# Designing a nanobody against YcnE

The target is the putative monooxygenase YcnE from Planctomycetota: MSISKLITIKAKLNNEQNLLELLKEMVAESKKEMGCLTYDLYQETQNPREFSLMETWESKEDLKAHKQSEHFKYFVLKAPELIEDKSSVELIHHA

The starting nanobody, numbered sequentially along its chain: QVQLQESGGGLVQPGGSLRLSCAASGSTSRIGDMGWYRQAPGKQREQVATIFKFGTTFYADSVKGRFTISRDNAKNTVYLQMNSLKPEDTAVYYCNADSPDPSDILTKSWGQGTQVTVSS

Modelled complex:
Amino acid sequence: MSISKLITIKAKLNNEQNLLELLKEMVAESKKEMGCLTYDLYQETQNPREFSLMETWESKEDLKAHKQSEHFKYFVLKAPELIEDKSSVELIHHA
Amino acid sequence: QVQLQESGGGLVQPGGSLRLSCAASGSTSRIGDMGWYRQAPGKQREQVATIFKFGTTFYADSVKGRFTISRDNAKNTVYLQMNSLKPEDTAVYYCNADSPDPSDILTKSWGQGTQVTVSS
Repeated sequence: MSISKLITIKAKLNNEQNLLELLKEMVAESKKEMGCLTYDLYQETQNPREFSLMETWESKEDLKAHKQSEHFKYFVLKAPELIEDKSSVELIHHA
Repeated sequence: QVQLQESGGGLVQPGGSLRLSCAASGSTSRIGDMGWYRQAPGKQREQVATIFKFGTTFYADSVKGRFTISRDNAKNTVYLQMNSLKPEDTAVYYCNADSPDPSDILTKSWGQGTQVTVSS
């Protein structure tokens, strides 16, 4: 059963560009993973500190493997420097 | 502990080029982002370019299109190719690197700096 997630991330003030590059790196590396069905990054047009990731993983095992990846671990280490707030929700795909 | 050593600074005419190098030594196996900052007299240190652990890059608007950051992971060395240099690029350039300590807290290591002077 696939798993869809929405991740919302707010950059610390004046860190929007650095966060954008880190997240683009996450997109590139995550898309290489087995079981990554979607991994798309968005930035709000009116609130440039606000970013969203739409992720879909083929299985719970694939999501678990993603959380053990080197790019995920590095993102976690880097996050306190760049990110003011982060939230995550799991989604049900209806259409 | 990561130690950083810069080289390649000097005096150059406007429009000229320089290539800065920064070699990392010590505990280099977990180096993350590497980059360059600069500080001109009377100004605060500013980020110039960063190459992230997995290869994406950041450039300050003032240097986009003129400077290129790159790294050689086998040598733990970061480079800054600086083209079309302007007097406004005159500064001490500092290399930095992120490294996690044993507690998985990122710390920044800094070099001693290398002077770049752009003057006729």

All structures and outcomes here are predicted by models, and none has been checked by experiment.

## The binder's loops against the target's helices

Problem 1: What does D33L+F54H+F58W+D104A do to the starting design, the first incumbent? Binder D33 hydrogen-bonds to target Y74 and forms a salt bridge with K78. F54 lies against target E25, E29, E70 and H71, F58 against Q17 and N18, and D104 grazes L77.

Solution: Predicted affinity is much lower, and the model cannot place the binder reliably. Leucine cannot replace aspartate's polar bonds, one possible cause among four edits.

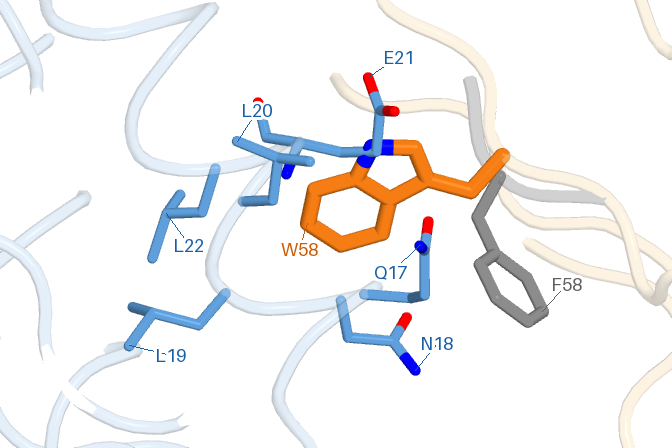
F58W near target Q17 and N18, overlaid on the incumbent's pose, with the old side chain gray, the new one orange and target residues blue. Throughout, dashed lines are the polar contacts of just the one model drawn; the text counts only contacts that most of the models share.

Problem 2: How does G32S+D33G+T56V fare? Binder G32 brushes target Y74, D33 holds Y74 and K78, and T56 hydrogen-bonds to E21 and E25.

Solution: This is a far poorer predicted binder, with no dependable pose. Glycine removes a carboxylate and valine a hydroxyl, so lost polar bonds are a plausible cause.

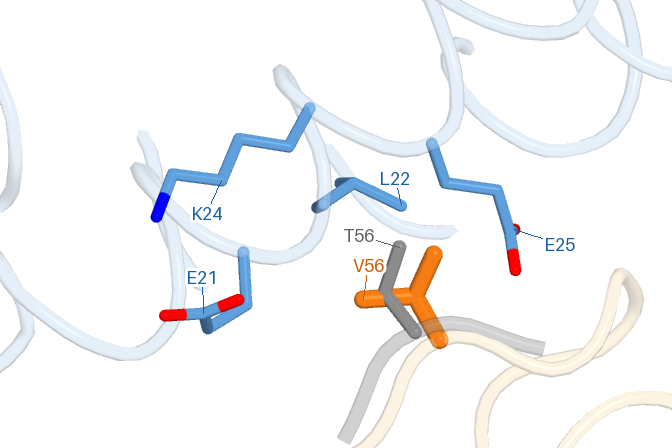
T56V beside target E21 and E25.

Problem 3: What follows from F54I+K108Q? Binder F54 rests on the patch around target E25 and H71, while K108 pairs with target E81 but sits near the like-charged K78.

Solution: Predicted binding is sharply reduced, and the pose is uncertain. Isoleucine may cover less than the flat ring, and glutamine gives up the salt bridge along with the repulsion.

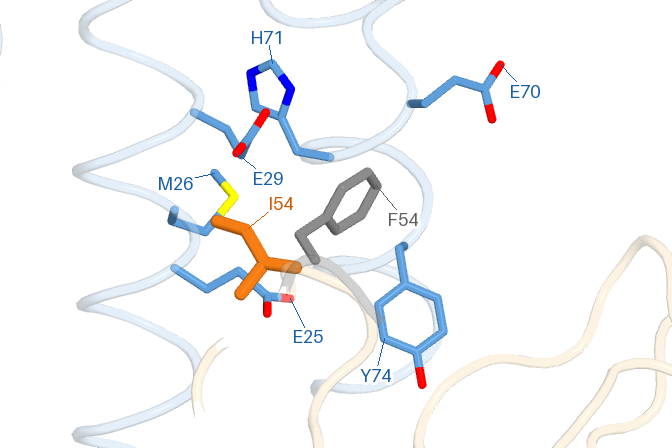
F54I overlaid on the incumbent's pose near target E25, E29 and H71.

## CDR1, CDR2 and the surface from target N18 to Y74

Problem 4: What comes of G32S+F52Y+F58L? Binder G32 hardly reaches target Y74, F52 lies against N18, E21 and L22, and F58 covers Q17 and N18.

Solution: The predicted loss is large. S32 packs against target Y74, Y52 hydrogen-bonds to N18, and L58 also reaches E21. Binder K53 gains a backbone bond to target Y74 as D33 loses one, and T56 loses its bond to E21's backbone. The added hydroxyls may shift the loops, but the contacts do not explain so large a drop.

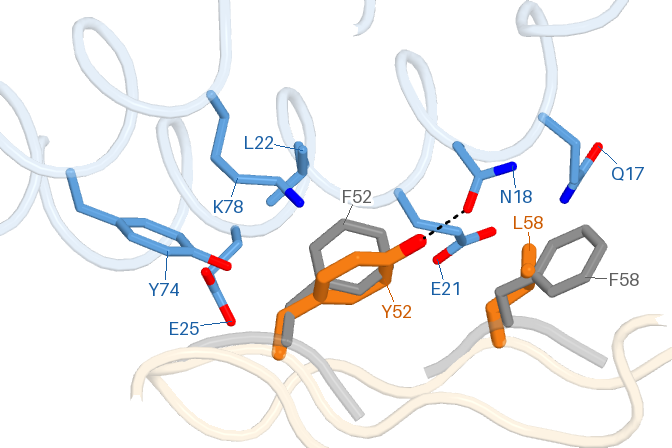
F52Y and F58L with target Q17, N18, E21 and L22.

Problem 5: What about D33L+F52L+T57I? Binder D33 bonds to target Y74 and K78, F52 contacts N18, E21 and L22, and T57 skims E21.

Solution: The modelled interaction gets much weaker, with no trustworthy placement. Extra hydrophobic groups apparently cannot make up for losing a charge pair and an aromatic ring.

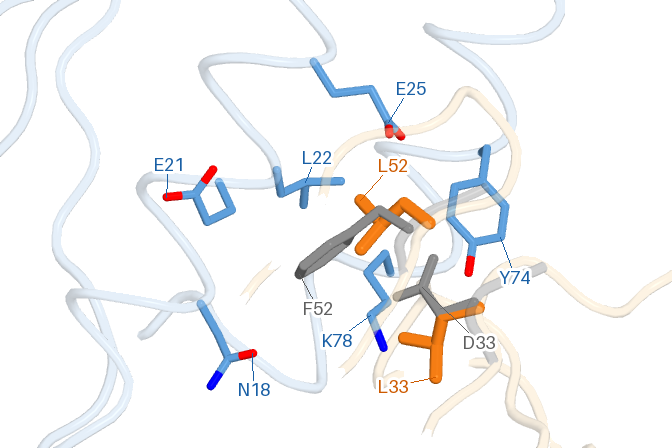
F52L and D33L overlaid on the incumbent's pose near target L22, Y74 and K78.

Problem 6: How does F52M+F54I compare? These two binder rings span the target surface from N18 and L22 to E29 and H71.

Solution: Predicted affinity is far lower, and no clear pose emerges. Both replacements are hydrophobic, which suggests that shape matters too.

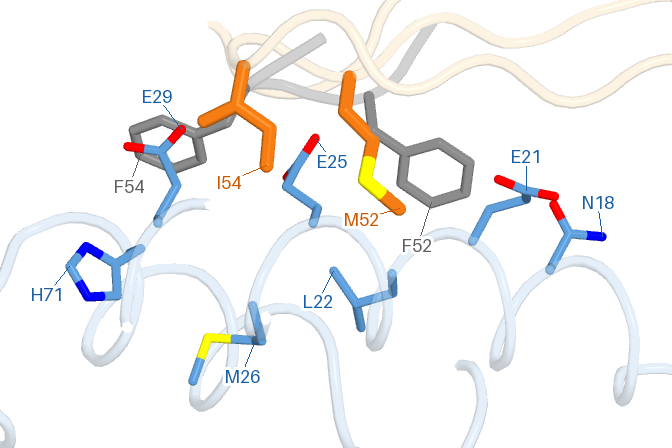
F54I and F52M overlaid on the incumbent's pose near target L22, E25 and H71.

Problem 7: What does G32L+K53R+T56S do? Binder G32 brushes target Y74, K53 leans on it, and T56 hydrogen-bonds to E21 and E25.

Solution: Predicted binding is improved, and all three edits enter the incumbent. L32 packs against target Y74 and L77, and R53 gains a backbone bond to Y74 as D33 loses one. S56 keeps only a backbone bond and packing with target E25, while K108 is no longer close to target K78. Leucine may help by covering nonpolar surface that glycine left open, though no edit is isolated.

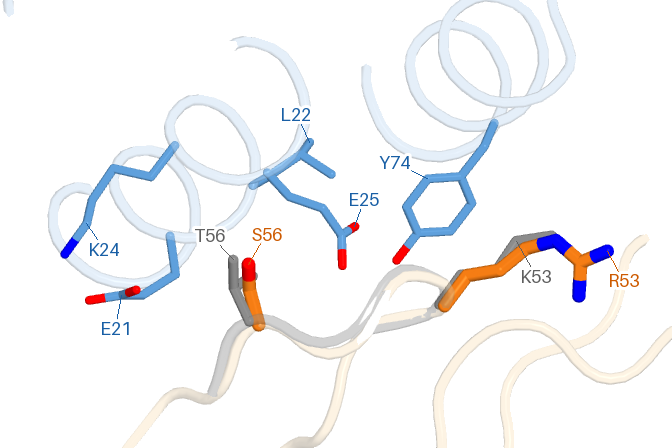
T56S and K53R with target E21, E25 and Y74.

## The aromatic contacts and salt bridges

Problem 8: What happens with L32T+D33Y+F54I+D98W? Binder L32 covers target Y74 and L77, and F54 now reaches Y74 too. D33 and D98 both pair with target K78, although D98 is also near the like-charged E81.

Solution: The result is a much poorer predicted binder that the model cannot position with confidence. Target K78 loses both acidic partners, a likely cost on top of any lost packing.

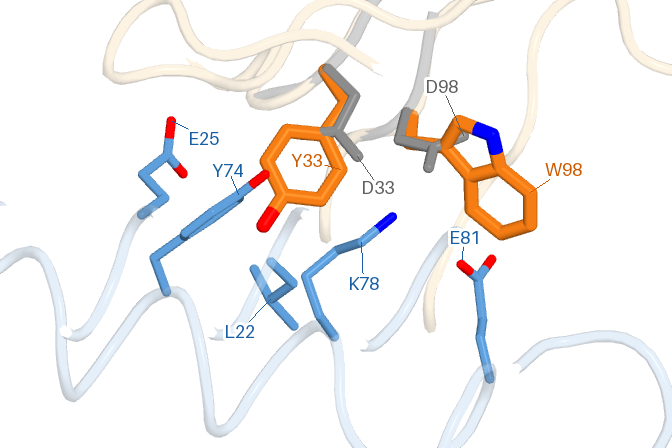
D33Y and D98W overlaid on the incumbent's pose near target Y74, K78 and E81.

Problem 9: How does F54R+G55Y+K108N perform? Binder F54 lies among target E25, E29, E70, H71 and Y74, G55's backbone bonds to E25, and K108 pairs with E81.

Solution: Predicted binding is greatly reduced. R54 forms salt bridges with target E25 and E70, R53 adds one with E25, and N108 hydrogen-bonds to E81. However, R54 packs only against E25, Y55 makes no lasting contact, and binder L32, D33 and F52 each lose some packing. The new charge pairs seem unable to repay the lost fit.

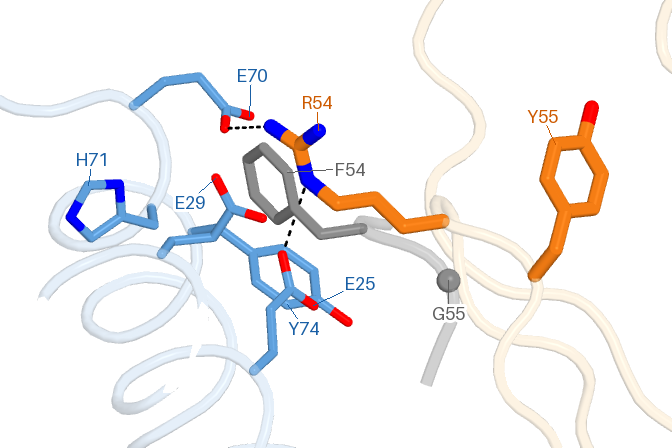
F54R and G55Y with target E25, E29, E70 and H71.

Problem 10: And F54R+L106Y? Binder F54 covers the patch around target E25, and L106 rests on L77 and K78.

Solution: A large predicted loss follows, with an unresolved pose. Arginine again accompanies a drop despite the acidic surroundings, though the bulkier tyrosine could also be responsible.

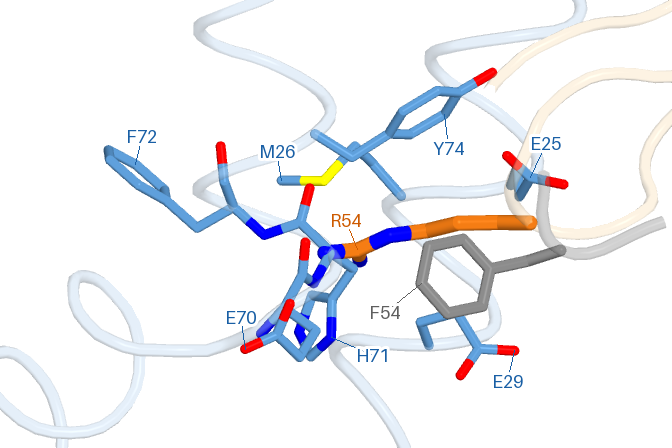
F54R overlaid on the incumbent's pose near target E25, E29 and E70.

Problem 11: What does F52D+F54W+L106W bring? Binder F52 touches target N18, E21, L22 and Y74, F54 covers the neighboring patch, and L106 meets L77 and K78.

Solution: The modelled interaction gets far weaker, without a credible pose. Aspartate may be repelled by target E21, and the tryptophans may be too large.

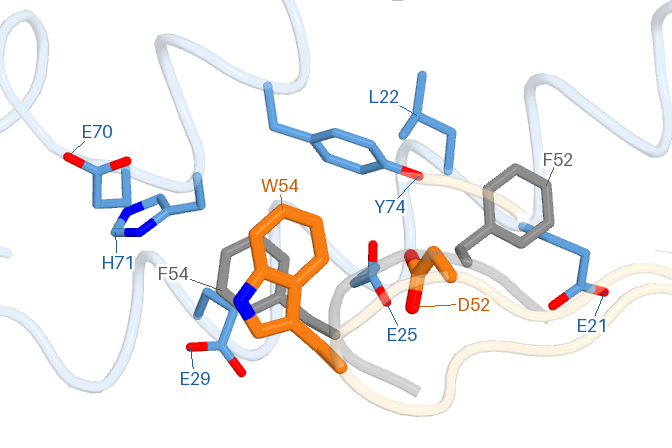
F54W and F52D overlaid on the incumbent's pose near target E21, E25 and H71.

Problem 12: What is the effect of D33L+L106F? Both binder residues touch target K78, with D33 also bonding to Y74 and L106 contacting L77.

Solution: Predicted affinity is much lower, and the placement is unreliable. Every variant lacking D33 has lost heavily, suggesting that its polar bonds matter, but the same holds for rings at binder position 106.

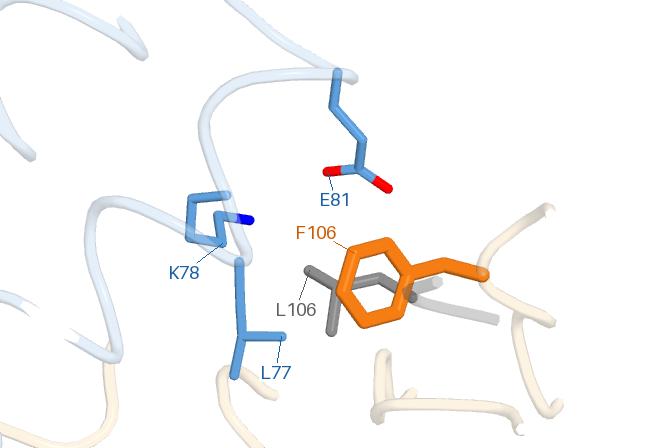
L106F overlaid on the incumbent's pose near target L77, K78 and E81.

## CDR3 and the edges of the interface

Problem 13: How does R53A+S103R+D104G fare? Binder R53 meets target Y74 through packing and a backbone bond, S103 has no stable contact, and D104 lies against L77.

Solution: Predicted binding is essentially unchanged, so the incumbent stays. A53 keeps both interactions with target Y74, suggesting that the long side chain is dispensable. R103 stays clear of the target and G104 just grazes L77. Binder L32 loses target L77 and F52 loses N18, at no evident net cost.

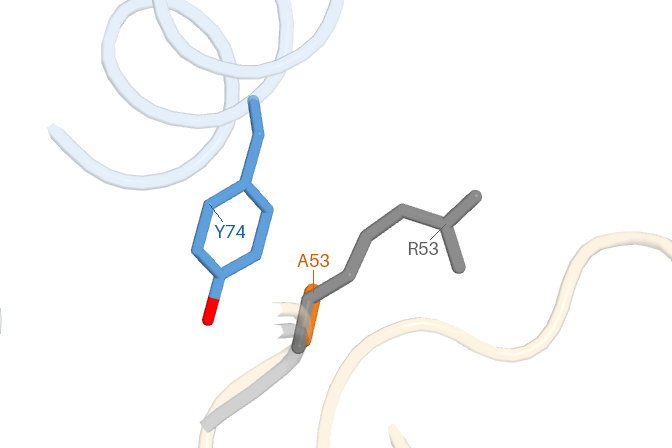
R53A beside target Y74.

Problem 14: What comes of F52H+T57L+K108S? Binder F52 sits against target N18, E21, L22 and Y74, T57 skims E21, and K108 pairs with E81.

Solution: Predicted binding is strongly reduced, with no well-defined pose. A smaller, more polar ring may suit target L22 poorly, and serine cannot form the salt bridge.

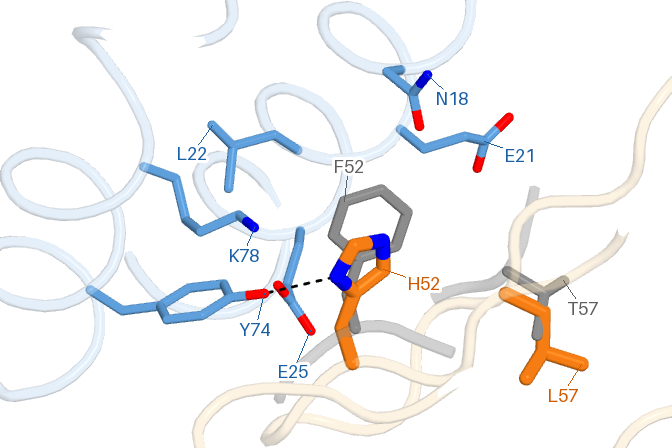
F52H and T57L overlaid on the incumbent's pose near target E21, L22 and Y74.

Problem 15: What does F58L+D104G do? Binder F58 covers target Q17 and N18, and D104 lies against L77.

Solution: This is a better predicted binder, and both edits are carried forward. L58 adds target E21 to its contacts, while G104 scarcely touches L77. Binder S56 gains a hydrogen bond to target E25 and P100 packs against L77, though F52 loses L22, F54 loses E70, and K108 nears K78 again. Leucine may fit this edge better, or glycine may relax CDR3. If leucine helps, round 4's loss probably came from its companion edits.

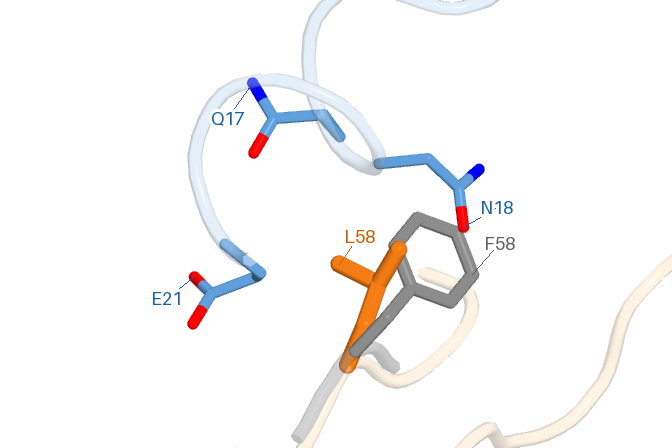
F58L with target Q17, N18 and E21.

Problem 16: How does R30T+S56N+P100A+I105K compare? Binder R30 and I105 make no persistent contact, S56 hydrogen-bonds to target E25, and P100 rests on L77.

Solution: There is a predicted gain, and all four edits are kept. N56 hydrogen-bonds to target E21 while holding E25 through its backbone, and binder F52 gains packing against L22 and E25. T30 remains off the target, and A100 and K105 only brush L77. Asparagine's longer polar reach is a plausible reason, though its share cannot be separated.

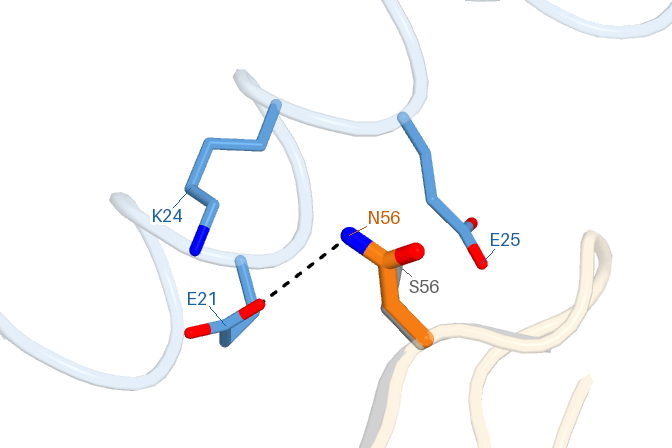
S56N with target E21, K24 and E25.

## The whole interface

The best design carries R30T+G32L+K53R+T56N+F58L+P100A+D104G+I105K. Its predicted affinity is far higher than the starting design's, and its interface is modelled with confidence.

Its sequence is: QVQLQESGGGLVQPGGSLRLSCAASGSTSTILDMGWYRQAPGKQREQVATIFRFGNTLYADSVKGRFTISRDNAKNTVYLQMNSLKPEDTAVYYCNADSADPSGKLTKSWGQGTQVTVSS

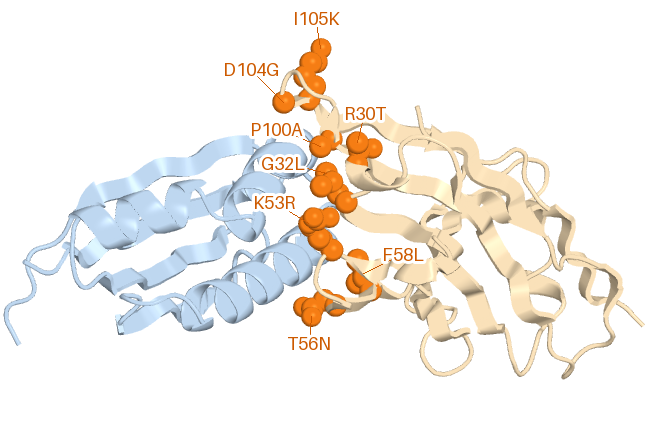
The final complex, with the target pale blue, the binder pale orange and side chains that differ from the start as orange spheres.

What does this target want from a binder? Because edits always came in groups, each preference is an inference. The predictions favor phenylalanine at binder positions 52 and 54, covering target L22, E25, H71 and Y74. They favor keeping G55, with a small polar residue such as asparagine at 56, for hydrogen bonds to target E21 and E25. Binder D33 and D98 supply acidic partners for target K78, K108 pairs with E81, and framework Q47 bonds to N18. Leucine suits binder position 32 against target Y74 and L77, 58 against Q17, N18 and E21, and 106 against K78 and E81. Binder positions 30, 53, 100 and 103 to 105 appear more tolerant.

The predictions disfavor removing the salt bridges, replacing either central phenylalanine, even with arginine aimed at nearby glutamates, and putting an aromatic ring at binder position 106.